The target is a STAS domain-containing protein, and the sequence here may cover just one domain of it.

Target sequence: MERIPILRMGDFLLVTIQVDMHDRLAMTLQDDLTTRISKTGATGVLIDISALEIVDSFIGRMISNISAMSRVLDAQTVIVGMQPAVAITLVELGLTLPGVKTALDVEKGMQMLRVIGGGSVVPPESDGDDDRQEY

Starting binder, a 92-residue minibinder: GDEEKKEQLISILEIAYAAIKKEKEKKGDYFENEGLEEKKEEFEELIDDILDRVEDKLEDLEDVDPEDARDFVVDNFKAIVDEYEEKTAAIQ

The site on the target combines a helical stretch (P84 to E92), a loop (G94 to V100), a short strand (K101 to A103) and the loop residues M82, L104 and D105. The binder meets it with helices 1 and 3. All structures and binding effects described here are computational predictions, not measurements.

Each mutant is built from and compared with the reference, the best design so far. Substitutions always refer to the binder.

What does I15T do in helix 1?

Prediction: binding is stronger. Isoleucine rests against target T102, A103 and L104. Threonine gives up L104, reaches M82 and hydrogen-bonds to T102, including its backbone, while binder S11 adds a backbone hydrogen bond there too. A small hydroxyl-bearing side chain seems to suit the strand's polar groups. This mutant becomes the reference.

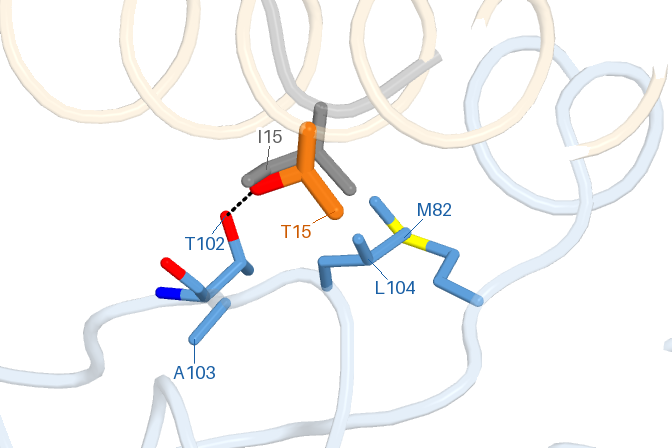
I15T beside target M82, T102, A103 and L104, with the old side chain gray, the new one orange and target residues blue. The close-ups each come from a single predicted structure, whose polar contacts are dashed; only those that persist from model to model count as bonds in the text.

How do K78L and E85N fare together in helix 3?

Prediction: binding is far weaker, and the complex cannot be placed reliably. In the reference, K78 lies against target I88 and forms a salt bridge with E92, while binder E85 only grazes target A85. Leucine cannot form that bridge, a plausible cause, though the two substitutions are not separated.

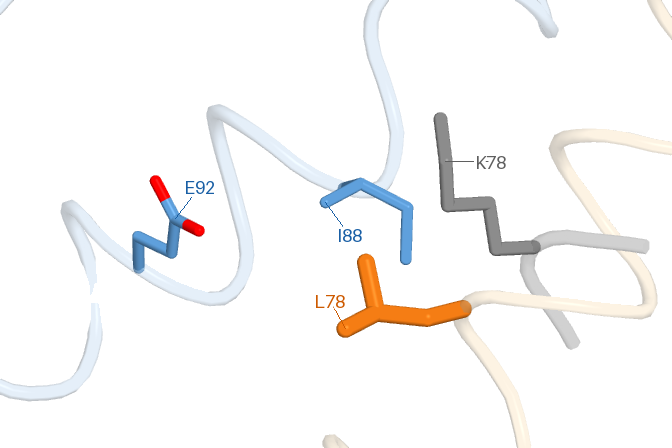
K78L with target I88 and E92.

What about L13F with K22P, both in helix 1?

Prediction: the pair binds far more weakly, with no dependable binding arrangement. L13 has only a light contact with target I88, but K22 touches L104 and pairs with the charge of D105. Proline removes that charge and tends to break helices, although the bulkier phenylalanine may also contribute.

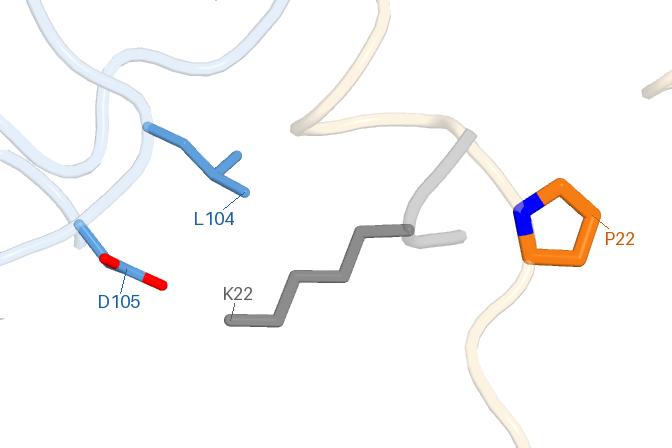
K22P laid onto the earlier design's pose, with target L104 and D105.

What happens with T15Q?

Prediction: binding weakens. Glutamine still touches target T102 and A103 but loses the hydrogen bonds to T102, and both it and binder I12 lose contact with M82. Polarity alone is evidently not enough: threonine's short reach probably places its hydroxyl where the strand can use it.

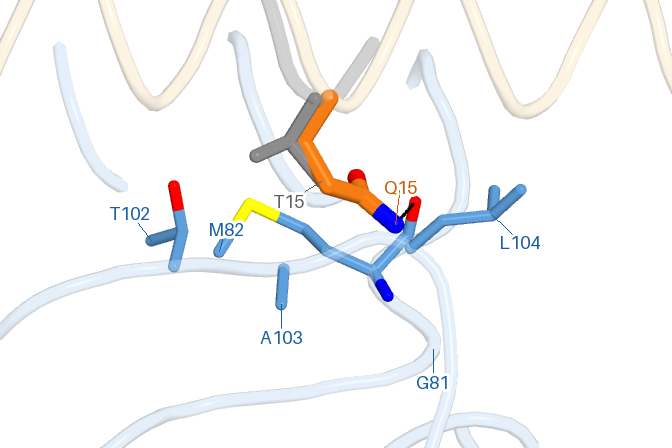
T15Q with target M82, T102, A103 and L104.

How does Q8L play out in helix 1?

Prediction: the mutant binds more strongly. Glutamine hydrogen-bonds to the backbone of target L97 and V100, whereas leucine keeps only the packing against L97. A nonpolar partner may be worth more to this loop than hydrogen bonds that water could also supply. Q8L joins I15T in the reference.

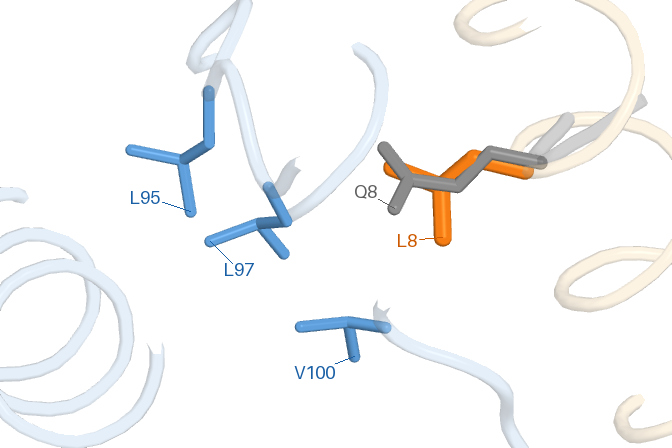
Q8L with target L95, L97 and V100.

What is the effect of L13Q with E14K?

Prediction: binding is essentially unchanged. Position 13 stays peripheral, grazing target I88 as leucine and A87, I88 and V91 as glutamine. Position 14 has no lasting contact with either charge. The reference stays as it is.

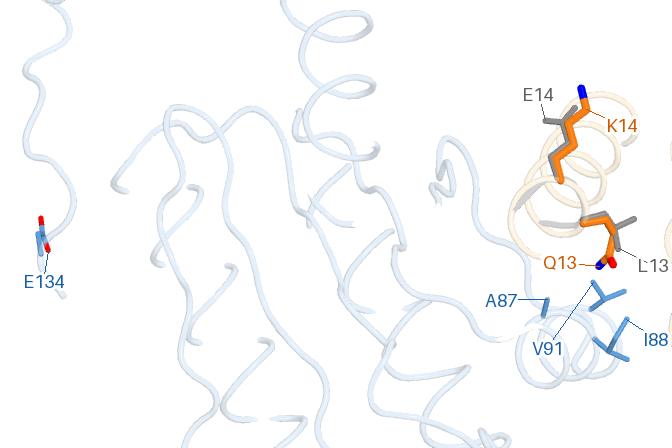
L13Q and E14K with target A87, I88, V91 and E134.

What does E59D do in helix 2?

Prediction: binding stays about the same. Neither side chain makes steady contact with the target, and the shorter one keeps the negative charge, so the interface has little to respond to.

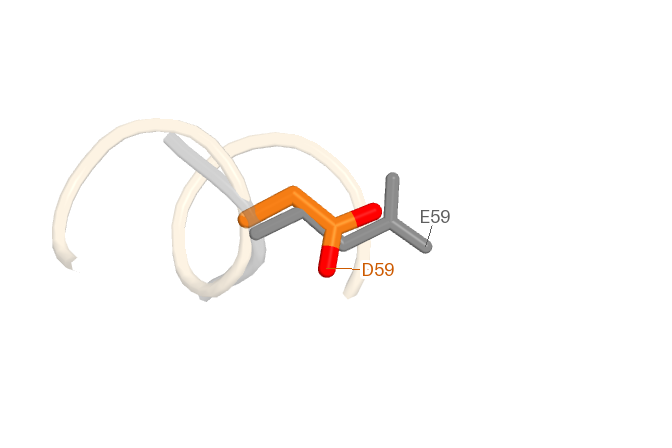
E59D, with no target residue close enough to be drawn.

How does F77Y fare in helix 3?

Prediction: binding becomes far weaker. Phenylalanine only brushes target I88, and tyrosine sits more firmly against it, so the contacts do not explain the drop. One possibility is that the added hydroxyl is poorly accommodated in nonpolar surroundings.

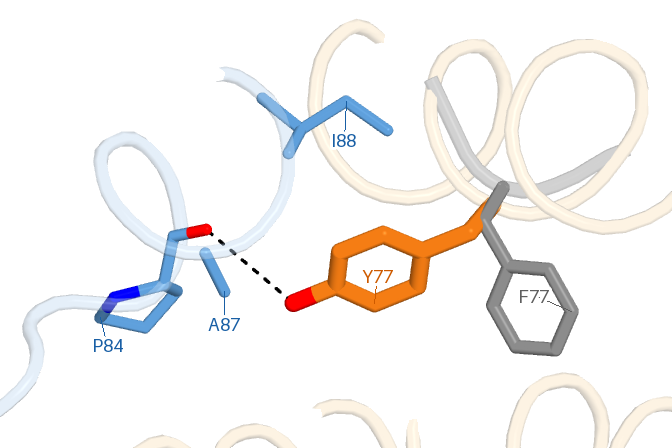
F77Y with target P84, A87 and I88.

What happens when E4N is paired with E14Q?

Prediction: there is no appreciable change in binding. E4, near the start of helix 1, touches target P98 and hydrogen-bonds to the backbone of G99. Asparagine loses these contacts, which suggests they contribute little, and position 14 still has no steady partner.

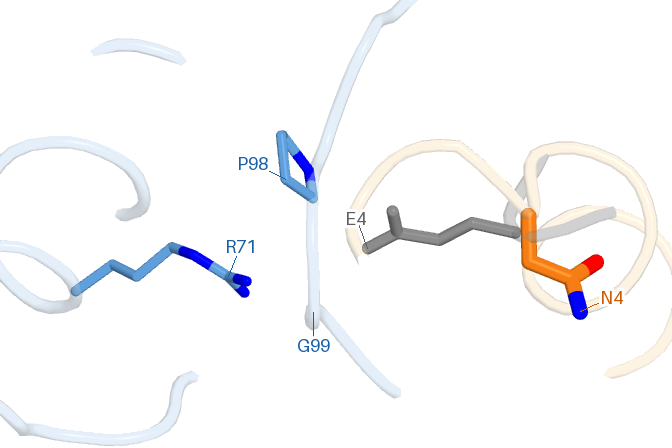
E4N with target R71, P98 and G99.

What about I12L, in the middle of helix 1?

Prediction: binding holds level. Isoleucine contacts target M82, A87 and V91, while leucine keeps M82 and trades the others for L90 and T102. This largely hydrophobic patch appears to accept either shape, and I12 is retained.

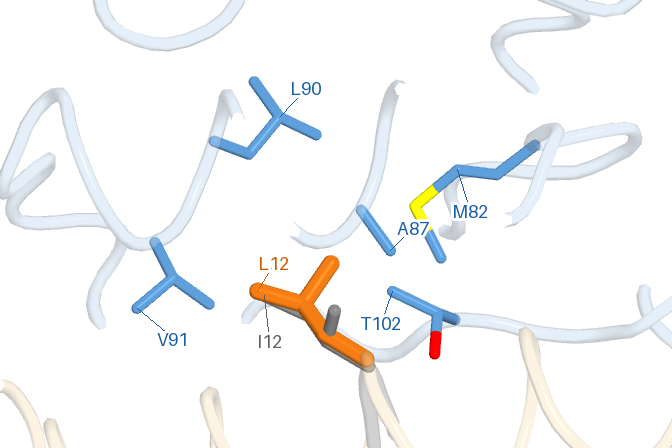
I12L with target M82, A87, L90, V91 and T102.

How does E85D affect the design?

Prediction: binding is much the same. Binder E85 rests against target A85, and the shorter aspartate only skims it. Binder V81 picks up contact with that alanine, which may offset the loss.

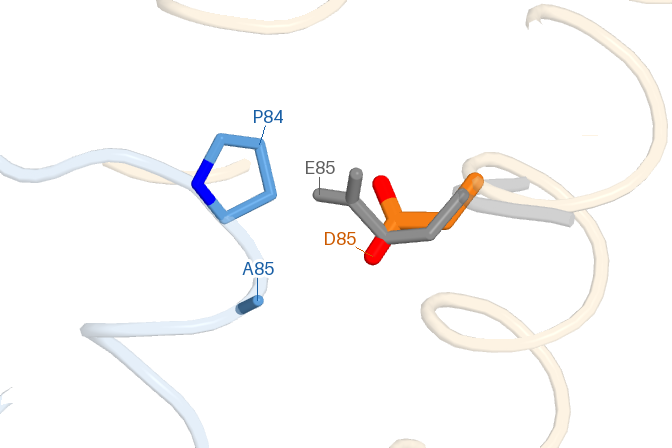
E85D with target P84 and A85.

What comes of A19F in helix 1?

Prediction: binding is neither stronger nor weaker. Alanine touches target P84, and phenylalanine extends to Q83 and L104 as well. The ring fits, but its extra contact brings no net gain, so the reference keeps alanine.

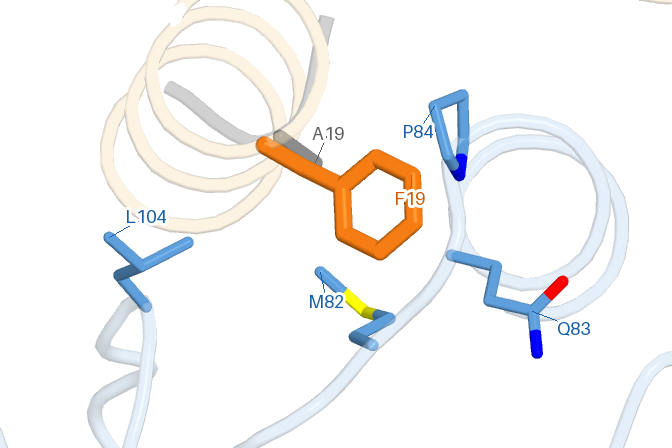
A19F with target M82, Q83, P84 and L104.

How do E14D and R70Y fare together?

Prediction: the pair weakens binding. R70, in helix 3, hydrogen-bonds to the backbone of target V91 and E92 and touches G94. Tyrosine lies against V91 and E92 without those bonds. Arginine is well suited to the free carbonyls at a helix end, so its loss is the likelier cause. Position 14 makes no steady contact, though aspartate could destabilize helix 1.

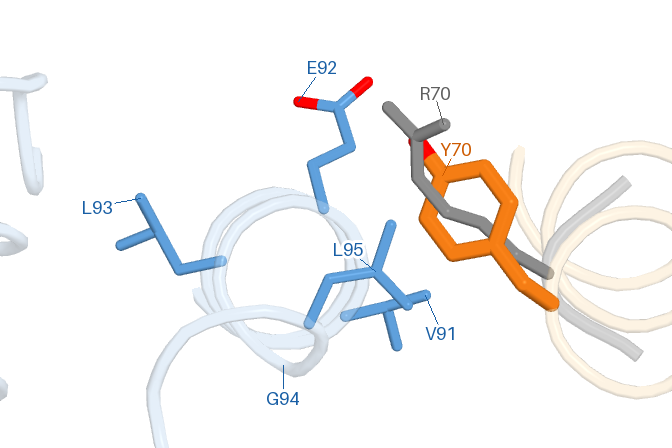
R70Y with target V91, E92 and G94.

What does V81Y do in helix 3?

Prediction: binding is weaker. Valine sits against target P84 and I88. Tyrosine keeps I88 but shifts from P84 to A87, and binder I12 loses contact with target V91. The large ring probably disturbs the fit around the target helix.

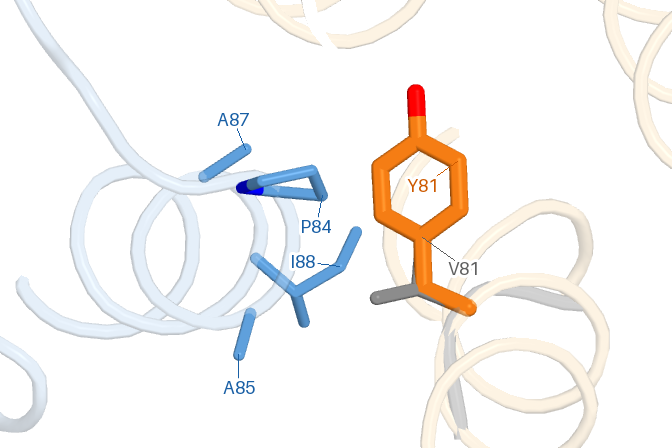
V81Y with target P84, A85, A87 and I88.

What is the result of K5Y with F77M?

Prediction: binding strengthens. K5, in helix 1, only grazes target T96, whereas tyrosine settles against it. Binder L8 also gains T96, while R70 loses its contact with target G94. Methionine at 77 brushes target I88 just as phenylalanine does. Better coverage of the loop is a reasonable explanation, but methionine could help within the binder, so neither substitution can take the credit alone. Both enter the reference.

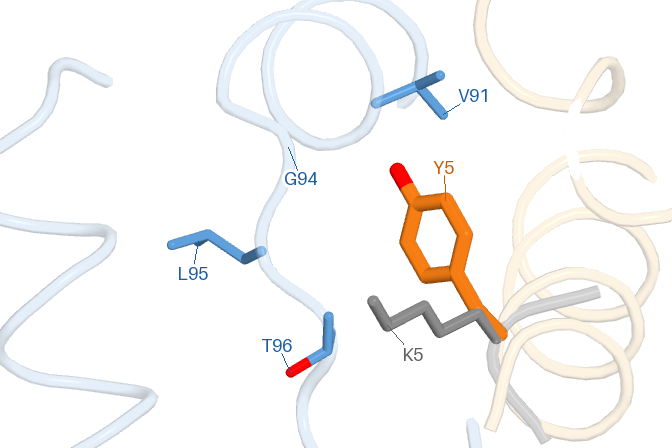
K5Y with target V91, G94, L95 and T96.

How does A19I compare with this reference?

Prediction: it binds more weakly. Isoleucine adds target M82 and L104 to alanine's contact with P84, but binder A16 loses its hold on that proline. The local fit may be shifting, although size alone cannot be the reason, since phenylalanine is tolerated in the earlier reference.

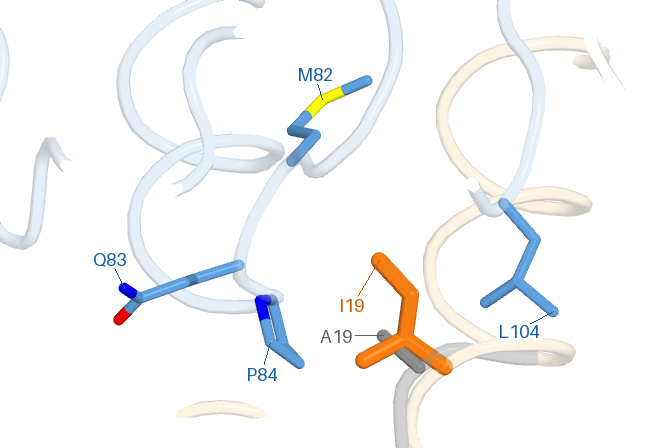
A19I with target M82, Q83, P84 and L104.

And what about A19L?

Prediction: binding is again weaker. Leucine touches target Q83, P84 and L104, the same residues as phenylalanine, so the contacts do not account for their different outcomes. Side-chain shape or the changed reference may matter.

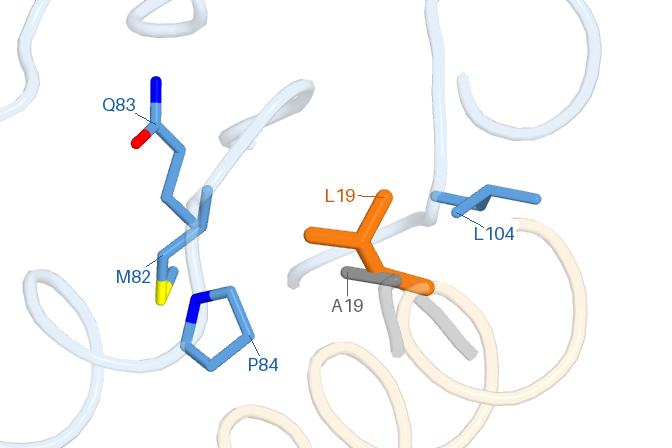
A19L with target M82, Q83, P84 and L104.

What happens with L8A?

Prediction: the substitution weakens binding. Leucine lies against target T96 and L97, while alanine only skims L97 and V100, and binder Y5 loses T96 too. Together with Q8L, this suggests that position 8 needs a nonpolar side chain long enough to reach the loop.

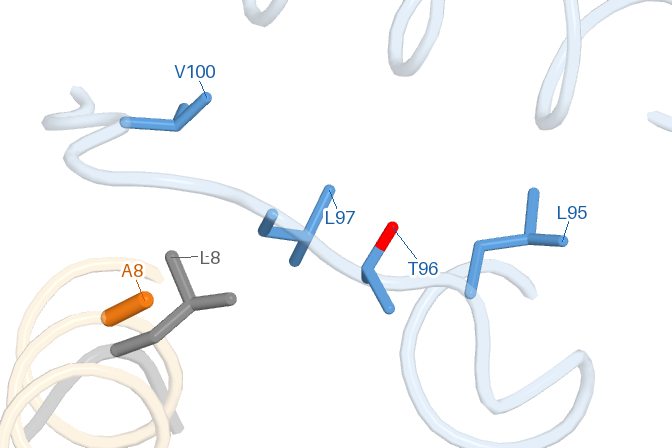
L8A with target L95, T96, L97 and V100.

The best design overall carries K5Y, Q8L, I15T and F77M. Its predicted binding is far stronger than that of the starting binder, and its interface is modelled with confidence.

Final sequence: GDEEYKELLISILETAYAAIKKEKEKKGDYFENEGLEEKKEEFEELIDDILDRVEDKLEDLEDVDPEDARDFVVDNMKAIVDEYEEKTAAIQ

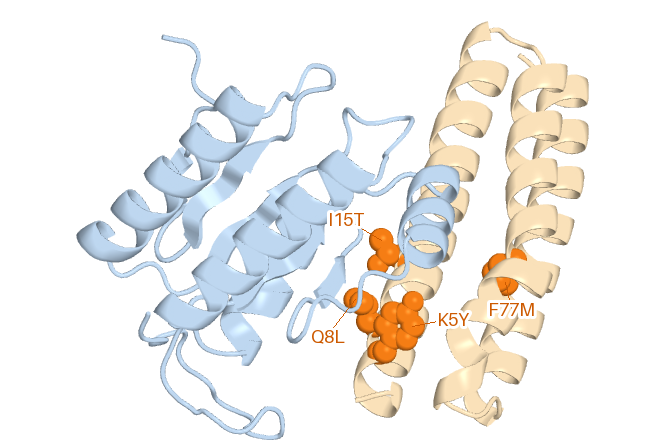
The final complex, with the target pale blue, the binder pale orange and side chains that differ from the start as orange spheres.

So what does this target want from a binder? Along helix 1, the predictions favor matching each part of the site: leucine at 8 against the target's T96 and L97, isoleucine or leucine at 12 against M82, and threonine at 15 hydrogen-bonding to T102 alongside binder S11. They also favor tyrosine at 5 with methionine at 77, a gain seen only as a pair. Around target P84, compact residues serve well, with alanine at 19 and valine at 81.

The predictions also support keeping the binder's positive charges: K22 for target D105, K78 for E92, and R70 for the backbone of V91 and E92. That evidence is less direct, because each is replaced only alongside another substitution. Positions 4, 13, 14, 59 and 85 each tolerate at least one replacement.

The choices to avoid, by these predictions, are glutamine or alanine at 8, glutamine or isoleucine at 15, isoleucine or leucine at 19, and tyrosine at 81 or especially 77. Touching more of the target does not by itself strengthen predicted binding; the side chain has to suit the surface it meets.